Antibody mutations against a putative transcriptional regulator from Caldibacillus debilis

The starting design is an antibody Fv whose heavy and light chain loops sit against an arginine-rich, largely helical face of its target, a putative transcriptional regulator from Caldibacillus debilis. All structures and effects on binding here are computed, and none has been tested by experiment.

Target: MGMGSRLRALRKENGWTIEITAQKLKLGISTYAGYEEERRTPSVPVLIKLSQLFGVSTDYLLGLTKERDIKRLEYDVSLYLTKSGLHWDGVPLTEEELRPIRNVLKLIAERKSRHL

Starting design: VH: EVQLQESGPSLVKPSQTLSLTCSVTGDSITAYLWSWIRKFPGNKLEYMGYISDDGSTGYHPSLKSRISITRDTSKNQYYLQLNSVTTEDTATYYCASFIGEVWGAGTTVTVSS VL: DIVLTQSPATLSVTPGDSVSLSCRASQSIDDGLHWYQQKSHESPRLLIKYATERDSGIPSRFSGSGSGTDFTLSINSVETEDFGMYFCQQDRSNPFTFGGGTKLEIK

Predicted structure:
Amino acid sequence: MGMGSRLRALRKENGWTIEITAQKLKLGISTYAGYEEERRTPSVPVLIKLSQLFGVSTDYLLGLTKERDIKRLEYDVSLYLTKSGLHWDGVPLTEEELRPIRNVLKLIAERKSRHL
Amino acid sequence: EVQLQESGPSLVKPSQTLSLTCSVTGDSITAYLWSWIRKFPGNKLEYMGYISDDGSTGYHPSLKSRISITRDTSKNQYYLQLNSVTTEDTATYYCASFIGEVWGAGTTVTVSS
Amino acid sequence: DIVLTQSPATLSVTPGDSVSLSCRASQSIDDGLHWYQQKSHESPRLLIKYATERDSGIPSRFSGSGSGTDFTLSINSVETEDFGMYFCQQDRSNPFTFGGGTKLEIK
């Protein structure tokens, strides 16, 4: 599924016509229709407008994620602490620094699971 | 390859309804926006209107009271109806994609008694 | 309504000449302008979309420039098959409108 199809689906979910959608974006009708039909690729500023209008991430629009509702995304710390490039307030963290933190969090989670 | 073909009468009497068909081959009409454009004697072009992927339409305001663009997705066709024609509606009528990447051959319609 | 004024009305040239055709909009249309060619007894053909983008299969001797209100179609080294009518059209705002056309003819 390309970006044009995702845009069309999002527009139809909102019950909007092409004309109304273009008006909300302050774009010409042919320009917005061109994004849906993939005659044009949105510039970065337009991509941001599309993300804001439809309430989805730019990554979703670009097809880099299948997750549409970024606001409903829970922050699972176990997913983040195993990834490379982790930092705290702009300061990079090493594996040796992260390992004991992960171990403490694992112990906390195991203890809480016992009370379910 | 997407192809368009107009069909309909070449002669219509004043006050009658002009009805034209555009047959689309090579892709589904629900994938794109489609238009009707006419060329008057003297090489003046007019964008009459379009029908979008969801069946909604946009019309030239001067035609809004008498124009109807519709479609039949099962036949892969879309249609022009222009009511209450006058001799000023004599033109060559084209179906085309929204910005004219593809055009039909055109059909000349004369409005005359 | 947005009026598109094309000039000149007629342009007489010899094959091999380079020419520029003008289209001026009565108010800003951003890049919402398209250029078409129409030869005698043929349907229109899209040359340039969104002011500057050549449509697929259009020779590189055609180029478009401009935005806002002033737009130009350039033809470098006119060929014999290029003679005919040229129209600009805007679809930024309804009603969508065409210019009056420029006739490119052999001198």

Numbering is sequential along each chain. Antibody residues are marked heavy or light, and unmarked residues belong to the target. Heavy D53 and heavy D54 face the basic cluster R8, R11 and K12, while heavy L33 rests against I18 and E37. Heavy E101 pairs with R39, and light D31 and light E53 pair with R40. Between these charged patches, CDR-H3 and CDR-L3 cover G28, I29 and S30.

What effect does heavy A31S + heavy L33I have on modeled affinity?

Prediction: No discernible effect. In CDR-H1, the serine only grazes R8 and E37, without alanine's backbone hydrogen bond to R8. Isoleucine, a hydrophobe of leucine's size, keeps the contact with I18 and the backbone bond to E37. The starting design remains the running best.

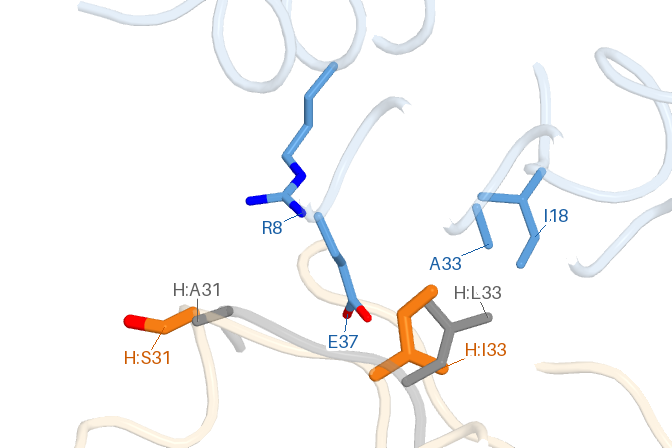
Heavy A31S and heavy L33I near R8, I18 and E37, with old side chains gray, new ones orange and target residues blue. Dashes in these pictures mark polar contacts in a single prediction; the text goes by what most predictions agree on, which may be fewer bonds.

Is heavy D53N + heavy F98L expected to make a weaker binder?

Prediction: Not weaker, just equivalent. Neutral asparagine in CDR-H2 trades the salt bridges to R8, R11 and K12 for a hydrogen bond to R11. It also removes a negative charge near E36, which may offset the loss. Leucine in CDR-H3 keeps S30 but lets go of I29. Neither mutation is kept.

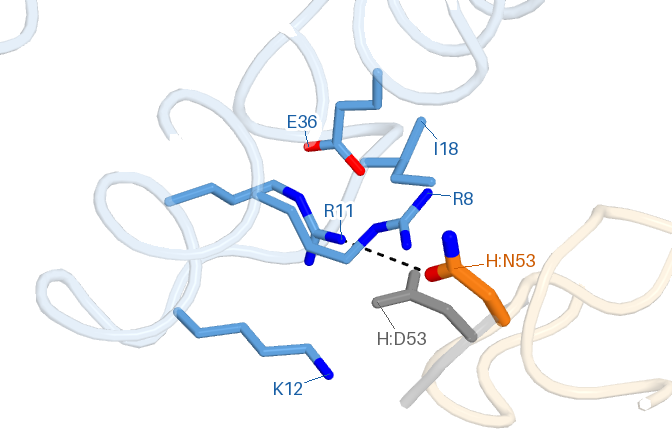
Heavy D53N with R8, R11, K12 and E36.

Does heavy D53L + light D91S show enhanced predicted affinity over the running best?

Prediction: Yes, enhanced. Leucine lies against R8, giving up both the salt bridges and the repulsion from E36. In CDR-L3, serine still hydrogen-bonds to S30 and adds bonds involving the backbone. A small neutral side chain may let this loop settle closer, though either mutation could account for the gain. Both are carried forward.

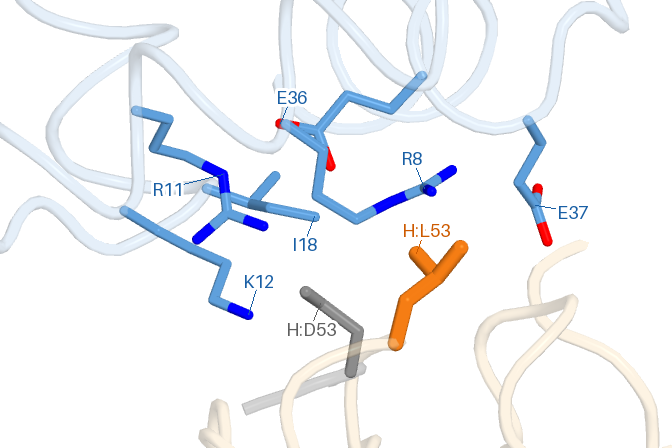
Heavy D53L with R8, R11, K12 and E36.

Suppose someone swaps in heavy Y50D + heavy L53R. Is that an upgrade for modeled binding?

Prediction: No, a downgrade. Both sit in CDR-H2. Arginine forms a salt bridge with E37 but brings positive charge close to R8. Aspartate loses the tyrosine's faint contact with E19 and I29, and heavy L33 loses packing against A33 and E37. Repulsion and looser packing are both plausible causes, and the pair is dropped.

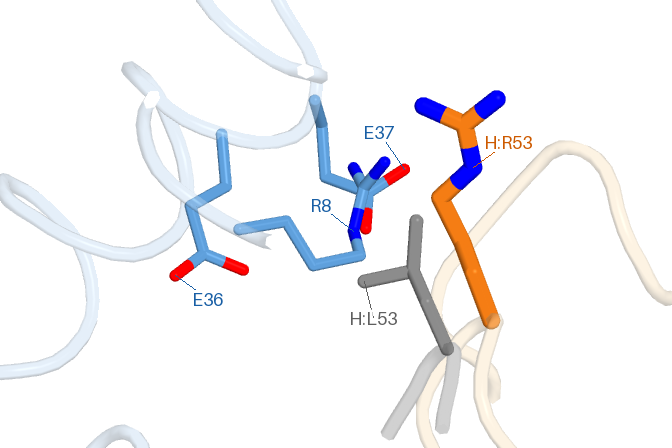
Heavy L53R among R8, E36 and E37.

Does light Y50G + light R92F give the target a stronger predicted partner than the running best?

Prediction: No, an equivalent one. Glycine in CDR-L2 removes all the tyrosine's contacts with S30, R39 and R40, and light E53 loses its salt bridge to R40. Phenylalanine in CDR-L3 meets G28 and the I29 backbone just as arginine does. The contacts do not explain why so much loss costs so little. The running best stands.

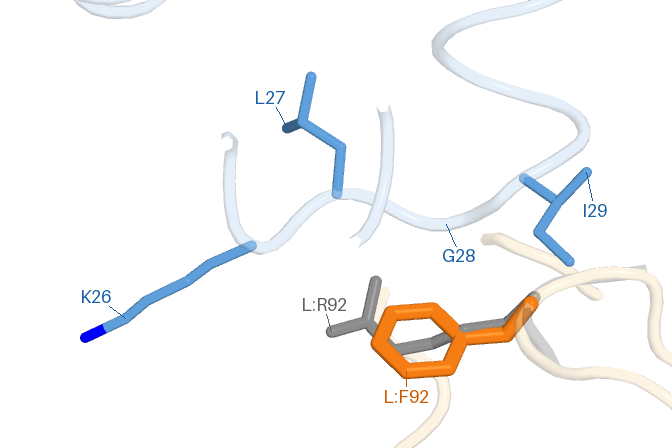
Light R92F beside L27, G28 and I29.

Would heavy L53F + light H34F be expected to bind less well than the running best?

Prediction: No, about as well. The ring at heavy 53 reaches beyond R8 to I18, E36 and E37, and the one in CDR-L1 presses against S30. However, heavy Y32 loses E37, heavy L33 loses A33, and light Y50 loses its hydrogen bond to R39. The added bulk seems to trade old contacts for new, and is not kept.

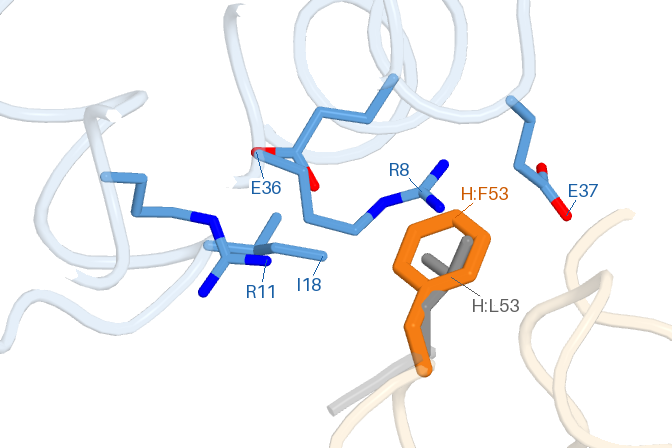
Heavy L53F with R8, I18, E36 and E37.

What effect does light G32D + light R92H have on modeled affinity?

Prediction: Affinity increases. Where glycine in CDR-L1 makes no lasting contact, aspartate hydrogen-bonds to S30, T31 and the T31 backbone. A carboxylate suits these hydroxyl and amide donors. Histidine preserves the contacts with G28 and I29, while light E53 loses R40. The new bonds are the likeliest explanation, although neither mutation is tried alone. Both join the running best.

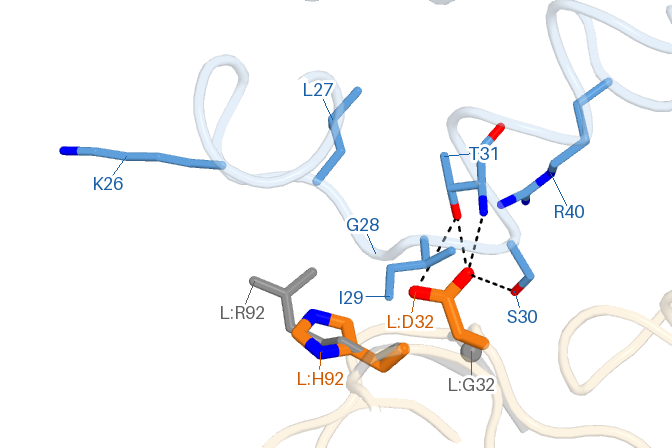
Light G32D and light R92H near G28, I29, S30 and T31.

Is heavy L33A + light H92Y expected to make a weaker binder?

Prediction: Yes, a far weaker one. Alanine keeps the backbone bond to E37 but no longer packs against I18 or E37. Nearby, heavy Y32 loses E37 and heavy I99 loses R39. Tyrosine retains histidine's contacts and adds L27, so suspicion falls mainly on the lost leucine bulk. The pair is discarded.

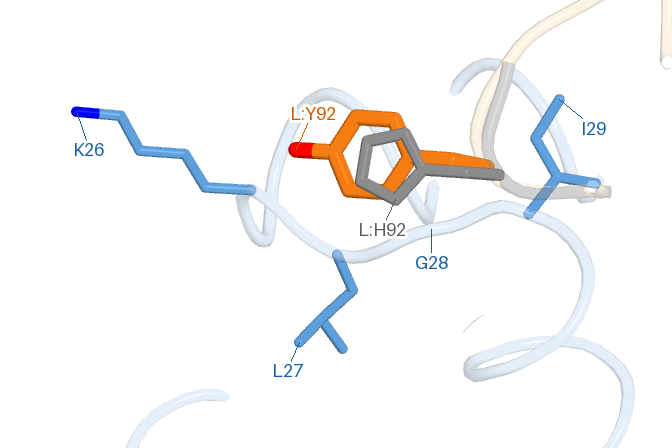
Light H92Y beside L27, G28 and I29.

Does heavy L33V + light D32G show enhanced predicted affinity over the running best?

Prediction: No, diminished. Valine holds on to E37 but falls short of I18, and the return to glycine erases the hydrogen bonds to S30 and T31. Either loss could contribute, so heavy L33 and light D32 both stay.

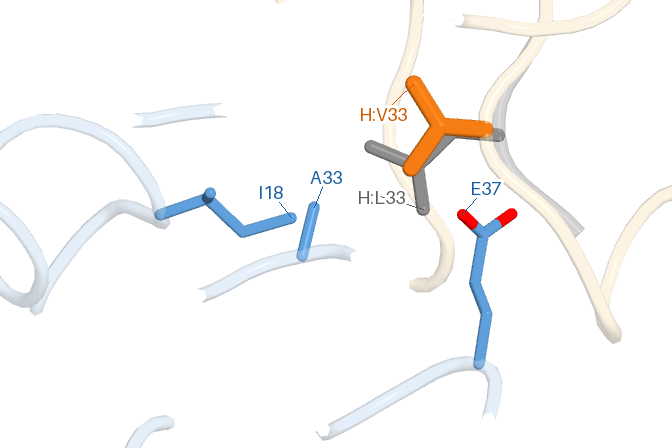
Heavy L33V with I18, A33 and E37.

Suppose someone swaps in light D32Q + light F96V. Is that an upgrade for modeled binding?

Prediction: No, a large downgrade. Glutamine still hydrogen-bonds to S30 and T31 and also touches G28, but it is longer and uncharged. Valine in CDR-L3 loses the phenylalanine's contact with I29, although heavy F98 now reaches that residue. Poorer cover for hydrophobic I29 may be the cause, as may the missing charge. Neither mutation is retained.

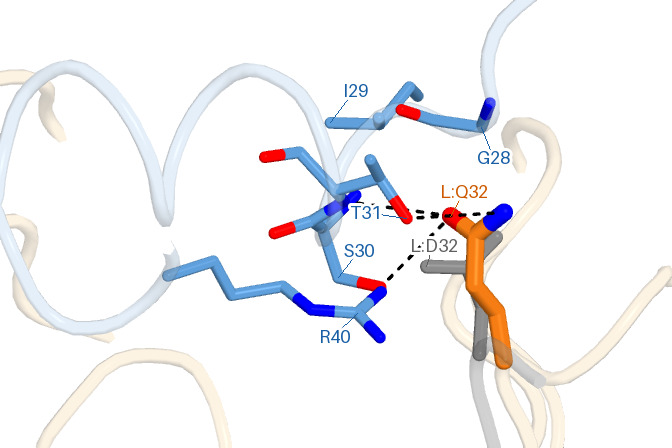
Light D32Q with G28, S30 and T31.

Does heavy A31W + heavy L53D give the target a stronger predicted partner than the running best?

Prediction: Yes, a stronger partner. Alanine has no steady contact at this stage, whereas tryptophan spreads over G4, S5 and R8 and restores the backbone bond to R8. Aspartate recovers its salt bridges to R8, R11 and K12, despite nearby E36. Broad packing and complementary charge probably both suit this helix, but their shares cannot be separated. Both are carried forward.

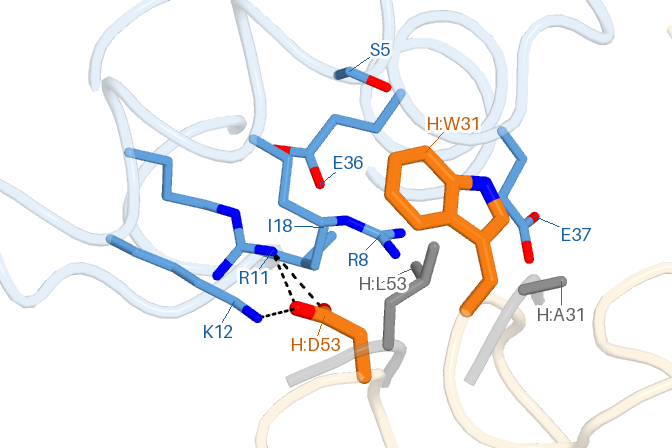
Heavy A31W and heavy L53D with S5, R8, R11, K12 and E36.

Would heavy E101P + light S91R be expected to bind less well than the running best?

Prediction: Yes, less well. Proline in CDR-H3 gives up the salt bridge and packing with R39, and light Y50 loses touch with R39 too. Arginine bonds backbone to backbone with I29 and S30, but lacks serine's additional bond to S30. Losing an acid and adding a base probably suits this positive surface poorly. The running best is unchanged.

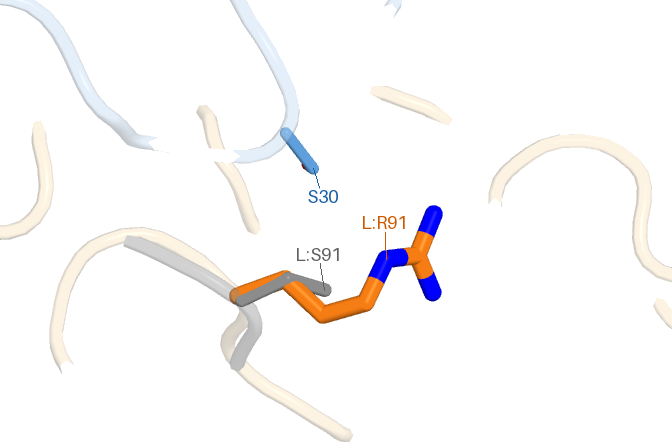
Light S91R next to S30.

What effect does light D31Y + light F96W have on modeled affinity?

Prediction: Affinity decreases sharply. The complex cannot be modeled reliably, so the new contacts are unknown. Tyrosine in CDR-L1 cannot reproduce aspartate's salt bridge to R40, and tryptophan may be too large for the space beside I29, but these explanations are tentative. Both are dropped.

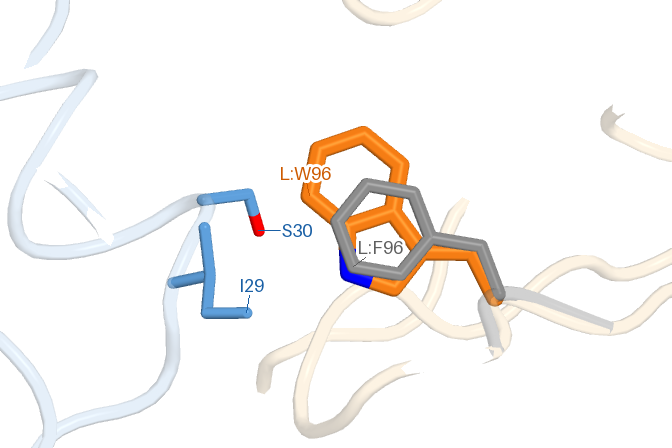
Light F96W near I29 and S30, with the variant laid onto the earlier design's pose.

Is heavy D54R + heavy S56A expected to make a weaker binder?

Prediction: Yes, a weaker binder. In CDR-H2, arginine replaces a salt bridge to R11 with like charges at close range. Alanine loses only a glancing contact with T17, so the charge reversal is the likelier cause. The pair is not kept.

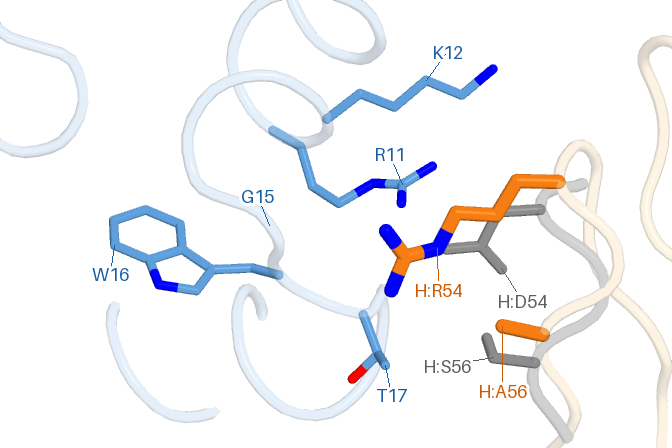
Heavy D54R and heavy S56A near R11, K12 and T17.

Does heavy L33I + heavy Y50E show enhanced predicted affinity over the running best?

Prediction: No, diminished. Isoleucine keeps the backbone bond to E37 but shifts its packing to I18. Glutamate loses the tyrosine's slight contact with E19 and I29. Elsewhere, light N94 gains a hydrogen bond to E19 and heavy W31 loses G4. Since isoleucine appears tolerated in the first candidate, replacing the ring with an acid is more suspect. Neither is adopted.

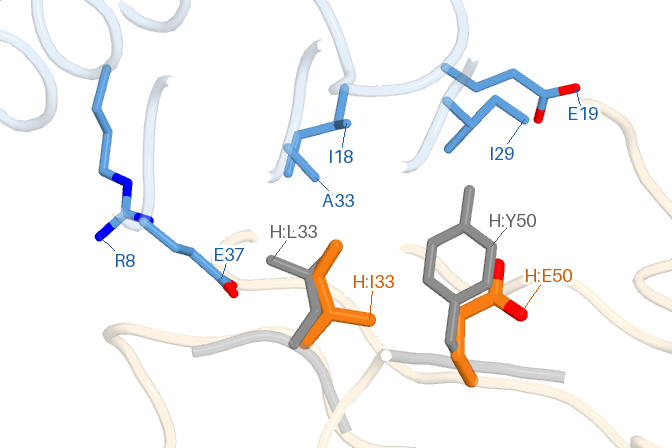
Heavy L33I and heavy Y50E with I18, E19, I29 and E37.

The best design overall carries heavy A31W + light G32D + light D91S + light R92H, with heavy 53 back at its original aspartate. It is predicted to bind far better than the start, with a confidently modeled interface.

Final design: VH: EVQLQESGPSLVKPSQTLSLTCSVTGDSITWYLWSWIRKFPGNKLEYMGYISDDGSTGYHPSLKSRISITRDTSKNQYYLQLNSVTTEDTATYYCASFIGEVWGAGTTVTVSS VL: DIVLTQSPATLSVTPGDSVSLSCRASQSIDDDLHWYQQKSHESPRLLIKYATERDSGIPSRFSGSGSGTDFTLSINSVETEDFGMYFCQQSHSNPFTFGGGTKLEIK

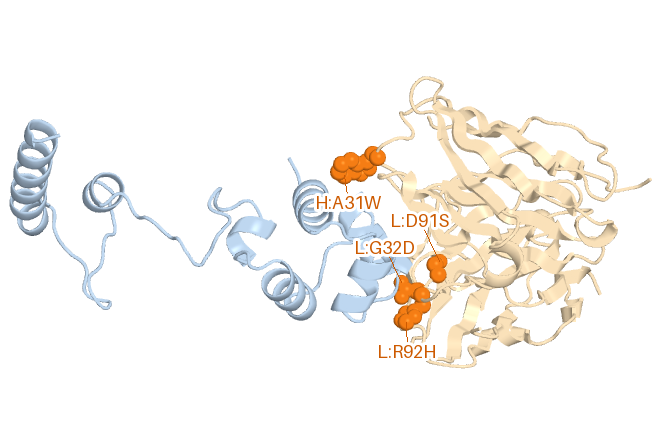
The final complex, with the target pale blue, the binder pale orange and side chains that differ from the start as orange spheres.

For this target, the predictions favor acids facing the basic patches: heavy D54 at R11, heavy E101 at R39 and light D31 at R40. Heavy 53 is more permissive, appearing as aspartate or leucine in improved candidates. Around G28 to T31, they favor short polar side chains at light D32 and light S91, with light H92 bonding through its backbone. Packing comes from a broad ring at heavy 31 over G4, S5 and R8, a leucine-sized hydrophobe at heavy 33 near I18 and E37, and phenylalanine at light 96 against I29.

The predictions disfavor arginine at heavy 53, heavy 54 or light 91, acids at heavy 50, shrinking heavy 33, and replacing light D32 or light F96. Because every candidate changes two residues, each single-position preference remains an inference.